Reshaping a nanobody against an HxlR family regulator

The target, a bacterial transcriptional regulator of the HxlR family: MKTFLHEGICPIRDILSRLGDKWSLLVLTTLYSNGTMRFNDIQRSLGDISQRMLTVTLRSLEADGLVHREVYPEVPPRVEYRLTDSGGI

The starting binder, a 120-residue nanobody: QVQLQESGGGLVQPGGSLRLSCAASGSLSSFIAMGWYRQDPGKGRELVALIIDDDFTRYAGSVKGRFTISRDNAKNTVYLEMSSLKPEDTAVYYCNADKIDRSGEEDAFWGQGTQVTVSS

Here is the predicted structure of the unmutated complex.
């Protein structure tokens, strides 16, 4: 009983809760399968996700360290998304 | 084209506070997302704080509870209130704003950066 409550199941539960989010899981698996992608390519791959929801999802995963967002200084700027080492596991 | 200008950086002692500002030359309401990134020498830019619309915020775990992002659409300005600053927060801080056009192409806009140094 104490060991179960003390072992920090909450950190694992937090990870599983985030990965249990439908869109978070789908974004991560899409990037795993396809490698680096642009916003529009991810949106098409997922189907009925709104631009707002995909933005929220991608940027939340970036904040969590699971997705890397790269901005290339072009005209217009090119933005790409890929898994970090942590997100690829 | 939209231009972003950061200000408010400087040298501060550990435990101190700073407020960064990012003034936009165009309307902020046209952007889907705005945020602050920071960069250590030899590393890439890392997200620090994000705001989408007026109501969704996210923070990097290392700054959660110490930093607050906000926006003022009337002033076309995004703020980062930083408190309880640590030497590890030393970096160049960049303002970022994103648009997504009708074709689904993402445009990202960056400021020039403002140096924050936390040191005795």
């Amino acid at each position: 009983m104490k060991t179960f409550l003390h072992e920090g199941i909450c950190p694992i539960r937090d990870i599983l809760s985030r990965l249990g989010d439908k869109w978070s899981l789908l974004v991560l698996t899409t990037l795993y399968s396809n490698g680096t992608m642009r916003f529009n390519d991810i949106q098409r791959s997922l189907g009925d996700i709104s631009q707002r929801m995909l933005t929220v999802t991608l940027r939340s995963l970036e904040a969590d360290g699971l997705v890397h967002r790269e901005v290339y200084p072009e005209v217009p700027p090119r933005v790409e998304y890929r898994l970090t080492d942590s997100g690829g596991i | 084209q939209v231009q972003l200008q950061e200000s408010g950086g400087g040298l501060v002692q550990p435990g101190g506070s700073l407020r960064l500002s990012c003034a936009a030359s165009g309307s902020l309401s046209s952007f889907i997302a705005m945020g602050w990134y920071r960069q250590d020498p030899g590393k890439g830019r890392e997200l620090v704080a994000l705001i989408i619309d007026d109501d969704f915020t996210r923070y990097a775990g290392s700054v959660k509870g110490r930093f607050t992002i906000s926006r003022d659409n009337a002033k076309n300005t995004v703020y980062l209130e930083m408190s309880s600053l640590k030497p590890e927060d030393t970096a160049v801080y960049y303002c970022n704003a994103d648009k997504i056009d009708r074709s689904g192409e993402e445009d990202a806009f960056w400021g020039q950066g403002t140096q924050v140094t936390v040191s005795s």

The site spanned target helices carrying Phe39, Asn40 and residues from Gln51 to Asp64, along with strands carrying Arg69, Val71, Val79 and Tyr81. The nanobody's second binding loop, CDR2, lay against the helical surface, while its third, CDR3, reached both helices and strands. Acidic binder side chains paired with the target's Arg38, Arg52, Arg59 and Arg69. Numbering runs sequentially along each chain, without an antibody scheme.

Every structure and every effect on binding here was computed, not measured. Each candidate was built on the best design so far, called the reference, and its mutations were carried forward only if it did better.

The Ile32→Lys candidate had a lower estimated affinity than the reference. In the binder's CDR1, isoleucine had rested against the target's Gln51 and Thr55, whereas lysine only grazed Thr55. A branched, nonpolar side chain probably suited this spot better than a flexible one bringing positive charge to an arginine-rich surface.

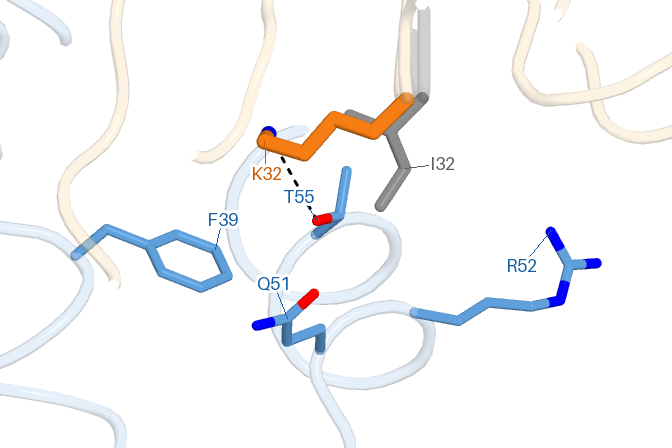
Ile32→Lys, with the old side chain in gray, the new one in orange, and target residues Phe39, Gln51, Arg52 and Thr55 in blue. Throughout, dashed lines are the polar contacts of just the one model drawn; the text follows the consensus of the predictions, so the two can differ.

For Ile52→Leu in CDR2 with Gly104→Tyr in CDR3, the predicted consequence was a loss in binding. The binder's Ile52 had sat against target Thr55 and Val56, and Gly104 had skimmed target Phe39, Asn40 and Gln51. The candidate could not be placed reliably on the target, so its contacts offered no explanation. Either leucine's different branching or tyrosine's bulk could have been responsible.

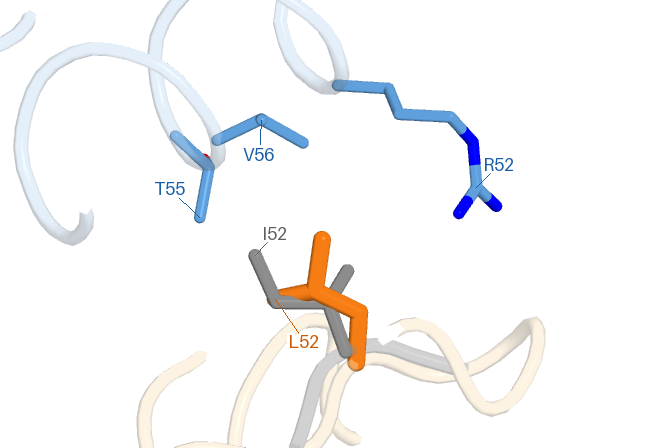
Ile52→Leu beside target residues Arg52, Thr55 and Val56.

When Lys99→Arg was modeled, the complex was about as stable as before, and lysine stayed. Neither side chain at this CDR3 position made a lasting contact with the target, so exchanging one positive residue for another presumably altered little at the interface.

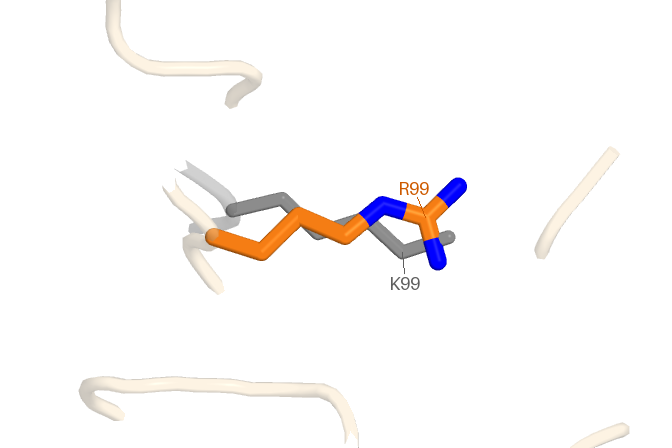
Lys99→Arg, with no target residue close enough to be drawn.

Tyr59→Asp was predicted to bind more tightly and became the new reference. This CDR2 position only brushed the target's Ala63, before and after, but the neighboring binder residue Arg58 gained a salt bridge to target Asp64. The benefit may have been indirect, with aspartate changing how that stretch of the nanobody sat.

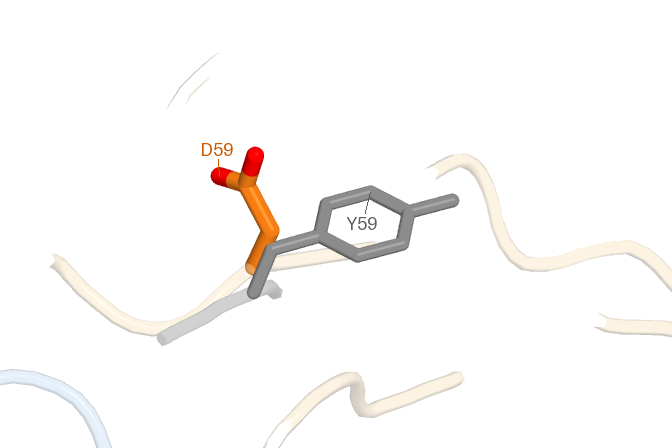
Tyr59→Asp, with no target residue near enough to appear.

The model estimated that Ser103→Gly with Ala108→Val, both in CDR3, greatly boosted binding, and the pair was carried forward. Glycine kept the hydrogen bond to target Asn40 that serine had made through its backbone. Valine kept alanine's contact with target Val71 and also reached Pro77. Fuller coverage of that nonpolar patch was a plausible reason for the gain, though neither mutation was tested alone.

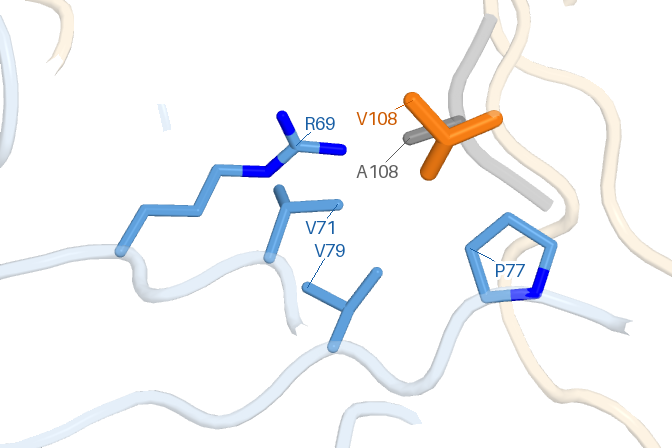
Ala108→Val among target residues Arg69, Val71, Pro77 and Val79.

Asp107→Gly was predicted to leave the nanobody far less able to bind. The aspartate had only skirted the target's Pro76 and Pro77, and glycine made no persistent contact. Elsewhere in CDR3, however, Ile100 came away from target Phe39 and Gln51, and Gly103 lost its hydrogen bond to target Asn40. This suggested that Asp107 helped hold the loop in a shape that flexible glycine could not maintain.

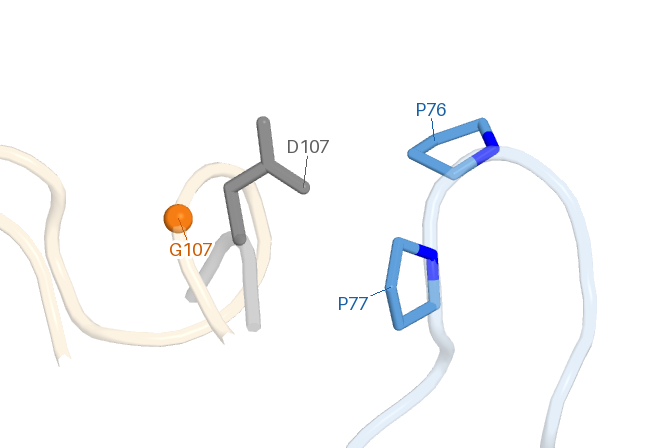
Asp107→Gly next to target residues Pro76 and Pro77.

The candidate combining Leu50→Met in CDR2 with Asp98→Glu in CDR3 had an estimated affinity below that of the reference. Methionine still leaned on target Arg59, and glutamate preserved the salt bridges to target Arg59 and Arg69. The binder's Ile32 picked up contact with target Gln51, while its Asn96 lost a hydrogen bond to Arg59. The longer side chains may have disturbed the fit around that arginine, but their separate effects were unresolved.

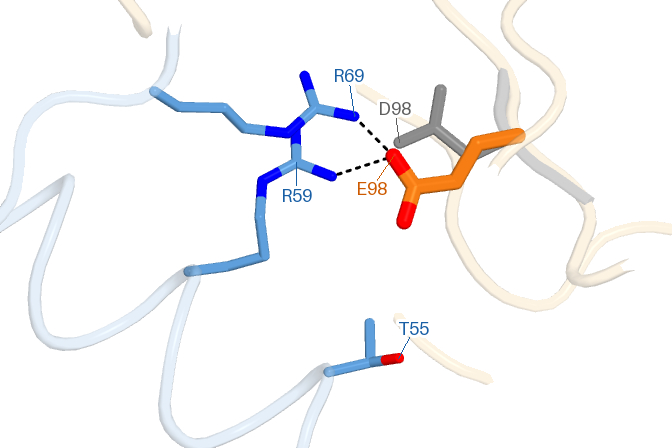
Asp98→Glu with target residues Thr55, Arg59 and Arg69.

Glu106→Ile made no clear difference to predicted binding and was not kept. This CDR3 glutamate had touched the target's Phe39, Val79 and Tyr81, with a salt bridge to Arg69 and a hydrogen bond to Tyr81. Isoleucine retained only the contacts with Phe39 and Val79. Burying a nonpolar group costs less than stripping water from a charge, which may have offset the lost polar bonds.

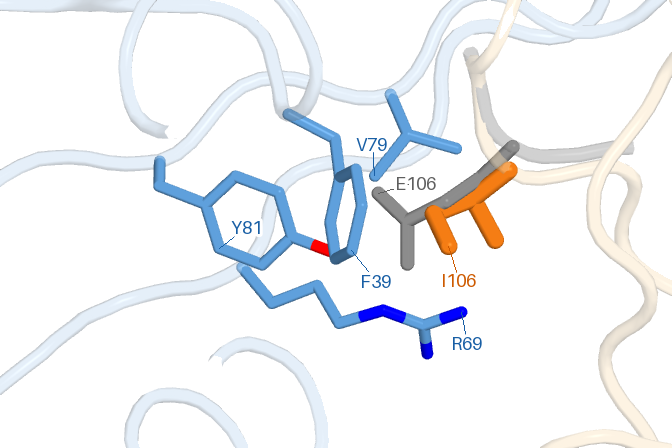
Glu106→Ile among target residues Phe39, Arg69, Val79 and Tyr81.

When Ile52→Lys and Gly104→His were modeled together, the complex was strongly destabilized. No dependable binding arrangement emerged to show what became of the isoleucine's contacts with target Thr55 and Val56, or of the glycine's light touch near target Phe39. Lysine may have been repelled by target Arg52, or histidine may have lacked room. Both candidates that changed these positions had put a ring in place of glycine, but both had also removed the isoleucine.

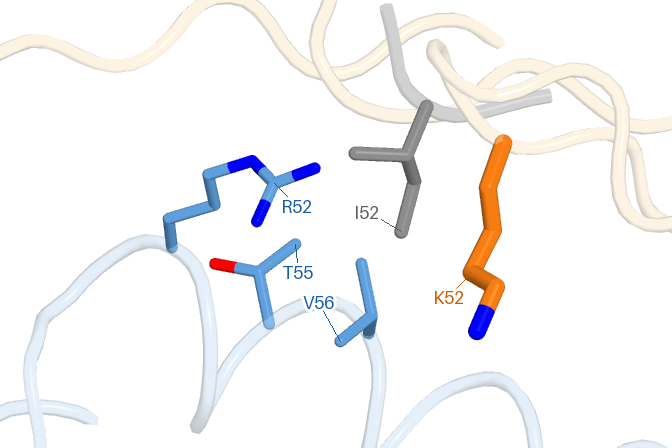
Ile52→Lys beside target residues Arg52, Thr55 and Val56.

Gly103→Arg was predicted to be roughly indistinguishable from the reference, so glycine stayed. The hydrogen bond to target Asn40 survived, and binder Ile32 gained contact with target Gln51. Serine, glycine and arginine had now all made the same bond, suggesting that this position engaged the target mainly through its backbone.

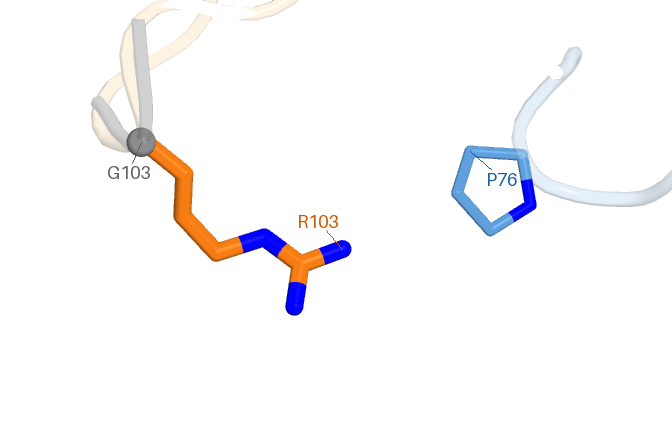
Gly103→Arg near target residue Pro76.

The model estimated that Ile100→Leu diminished binding. Both isomers lay against target Phe39 and Gln51. Farther along CDR3, Glu105 lost contact with target Asn40, although it also escaped the like charge of target Asp41. Moving the side chain's branch point may have nudged the loop, but these mixed changes did not clearly explain the result.

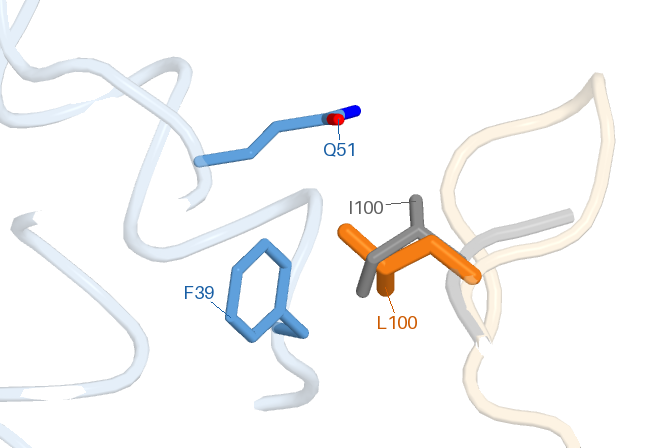
Ile100→Leu against target residues Phe39 and Gln51.

Glu105→Pro was computed to leave the nanobody much less able to bind. This CDR3 glutamate had nestled against the target's Arg38 and Asn40, forming a salt bridge with Arg38 and hydrogen bonds to the backbone of Phe39 and Asn40. Proline simply rested on Phe39. Although binder Ile32 gained contact with target Arg52, binder Ile100 lost Phe39, and binder Glu106 lost its polar bonds to target Arg69 and Tyr81. Proline removes the charge and constrains the backbone, which probably explained why the damage spread.

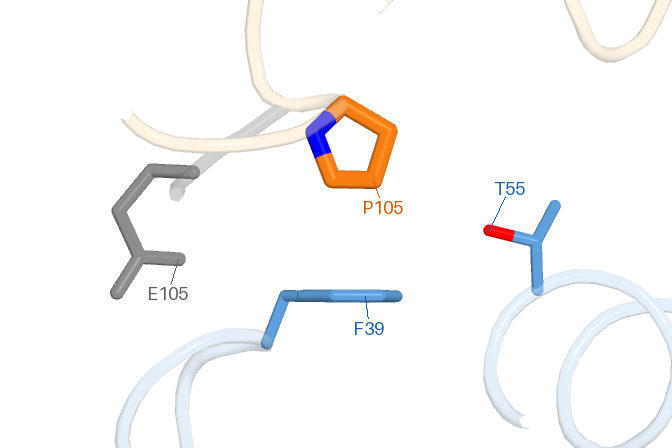
Glu105→Pro, with the old binder laid onto the new pose, near target residues Phe39 and Thr55.

With Glu105→Pro and Val108→Ala together, estimated affinity fell far below that of the reference. Proline again touched only target Phe39, and the binder's Ile100 and Glu106 suffered the same losses, though Glu106 found a new partner in target Arg38. Alanine gave up target Val71 and Pro77 and scarcely reached Arg69. Since proline alone had been so costly, this said little about the value of valine.

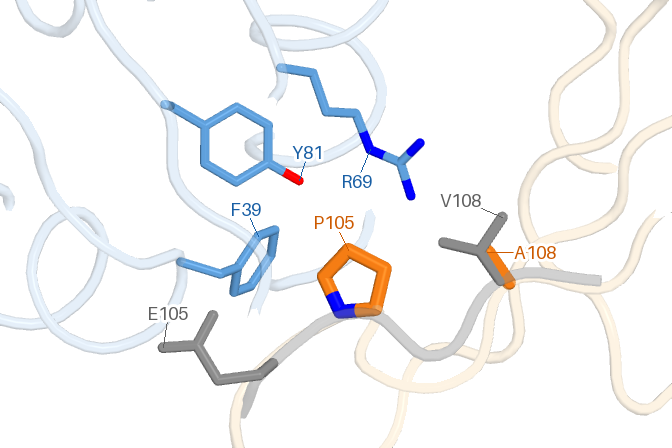
Glu105→Pro and Val108→Ala, with the old binder laid onto the new pose, near target residues Phe39, Arg69 and Tyr81.

For Leu50→Met with Val108→Leu, the predicted result was a large loss in binding. Methionine stayed against target Arg59, while Leu108 kept target Val71 but traded Pro77 for Val79. The binder's Asn96 lost its hydrogen bond to Arg59, and its Glu105 no longer fitted closely against target Arg38 and Asn40. The larger leucine may have displaced CDR3, but methionine could have contributed too.

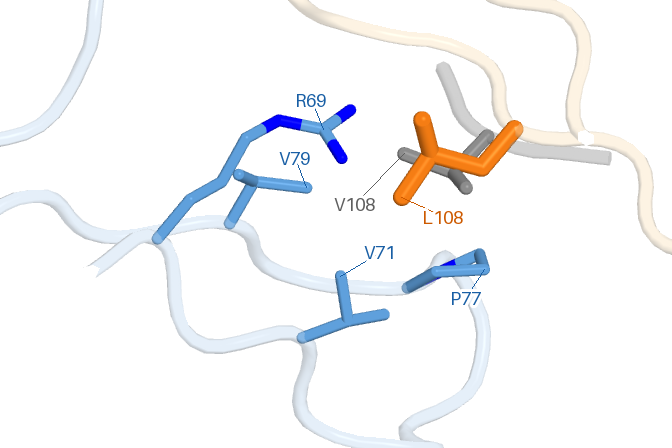
Val108→Leu among target residues Arg69, Val71, Pro77 and Val79.

When Asp59→Tyr was modeled, restoring the original CDR2 residue, the complex was destabilized. Either residue made only glancing contact with target Ala63, and no other contact changed, so the contacts left the loss unexplained. The result did show that the predicted preference for aspartate had survived the changes to CDR3.

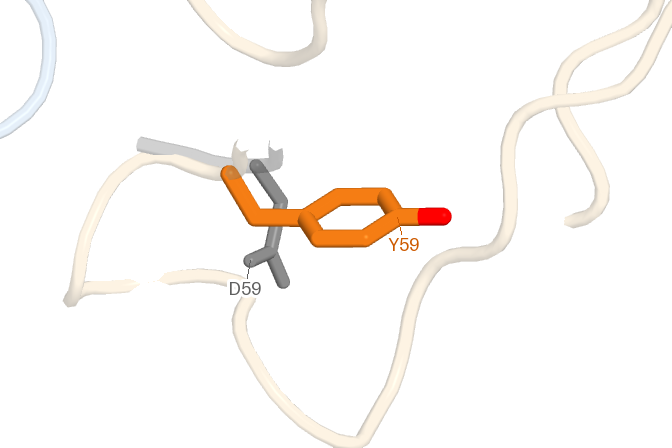
Asp59→Tyr, with no target residue close enough to be shown.

Asp98→Glu, now on its own, was predicted to bind far more loosely than the reference. The salt bridges to target Arg59 and Arg69 remained, and binder Asp53 settled against target Arg52, but binder Asn96 again lost its hydrogen bond to Arg59. Glutamate carries the same charge on a chain one carbon longer, so the position appeared to depend on reach as well as charge.

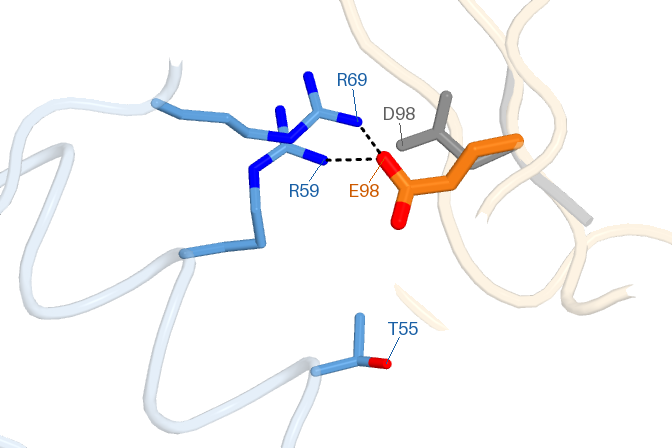
Asp98→Glu alone, beside target residues Thr55, Arg59 and Arg69.

The model estimated that Leu50→Phe strengthened binding, and this candidate became the reference. Phenylalanine kept the contact with target Arg59 and extended to Ser60. The binder's Ile32 and Ala60 gained contacts with target Gln51 and Ala63 respectively, and its Ile52 shifted from target Thr55 to Arg52. A broad, flat ring may have covered this helix better. The binder's Tyr37 and Asn96 both lost hydrogen bonds to Arg59, so losing the Asn96 bond was unlikely to be the whole explanation for earlier setbacks.

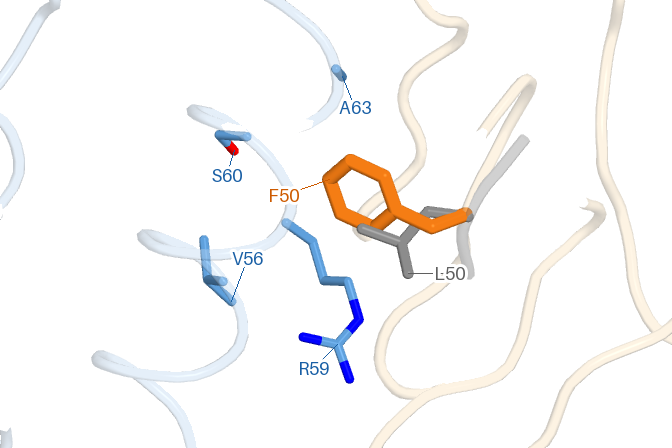
Leu50→Phe with target residues Val56, Arg59, Ser60 and Ala63.

Ile100→Met was predicted to leave the nanobody about as able to bind as before, and it was not adopted. Methionine kept the contacts with target Phe39 and Gln51, and binder Ile52 regained target Thr55. Its flexible, unbranched chain may have adapted to a space that suited isoleucine better than leucine, although leucine had been tested on an earlier reference.

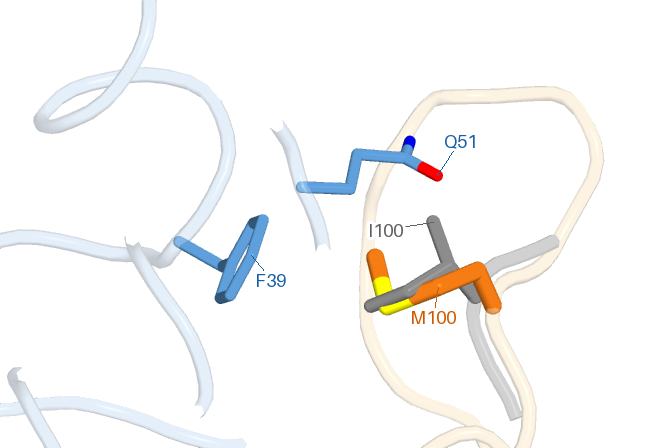
Ile100→Met against target residues Phe39 and Gln51.

The best design overall carried Leu50→Phe, Tyr59→Asp, Ser103→Gly and Ala108→Val. It was predicted to bind far better than the starting nanobody, with a confidently modeled interface.

Its sequence: QVQLQESGGGLVQPGGSLRLSCAASGSLSSFIAMGWYRQDPGKGRELVAFIIDDDFTRDAGSVKGRFTISRDNAKNTVYLEMSSLKPEDTAVYYCNADKIDRGGEEDVFWGQGTQVTVSS

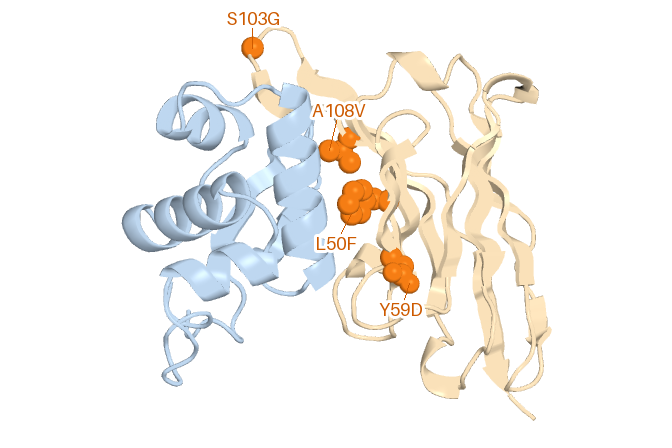
The whole final complex, with the target in pale blue, the binder in pale orange, and side chains that differ from the start as orange spheres.

Taken together, the predictions favored a binder that met the target's arginines with well-placed acids: Asp53 and Asp55 for Arg52, Glu105 for Arg38, and the short Asp98 for Arg59 and Arg69. The binder's Glu106 joined that last group, although isoleucine served about as well there. The binder's Arg58 supplied the opposite pairing with target Asp64, and aspartate was preferred over tyrosine at binder position 59 despite hardly meeting the target.

Around those charges, the predictions favored closely fitting nonpolar side chains. These were phenylalanine at binder position 50 over target Arg59 and Ser60, isoleucine at 32 against target Gln51 and Thr55, and isoleucine or methionine at 100 against target Phe39 and Gln51. Valine at 108, on target Val71, was favored in combination with glycine at 103, a position that also accepted arginine. The binder's Tyr37, Leu47 and Phe56 contributed contacts but, like Asp53, Asp55 and Arg58, were never varied.

The binder changes that the predictions argued against were lysine at 32, glutamate at 98, leucine at 100, methionine at 50 combined with leucine at 108, and the joint replacements of Ile52 and Gly104. They also strongly disfavored proline at 105 and glycine at 107, probably because this target needed CDR3 to hold its shape as well as present suitable side chains.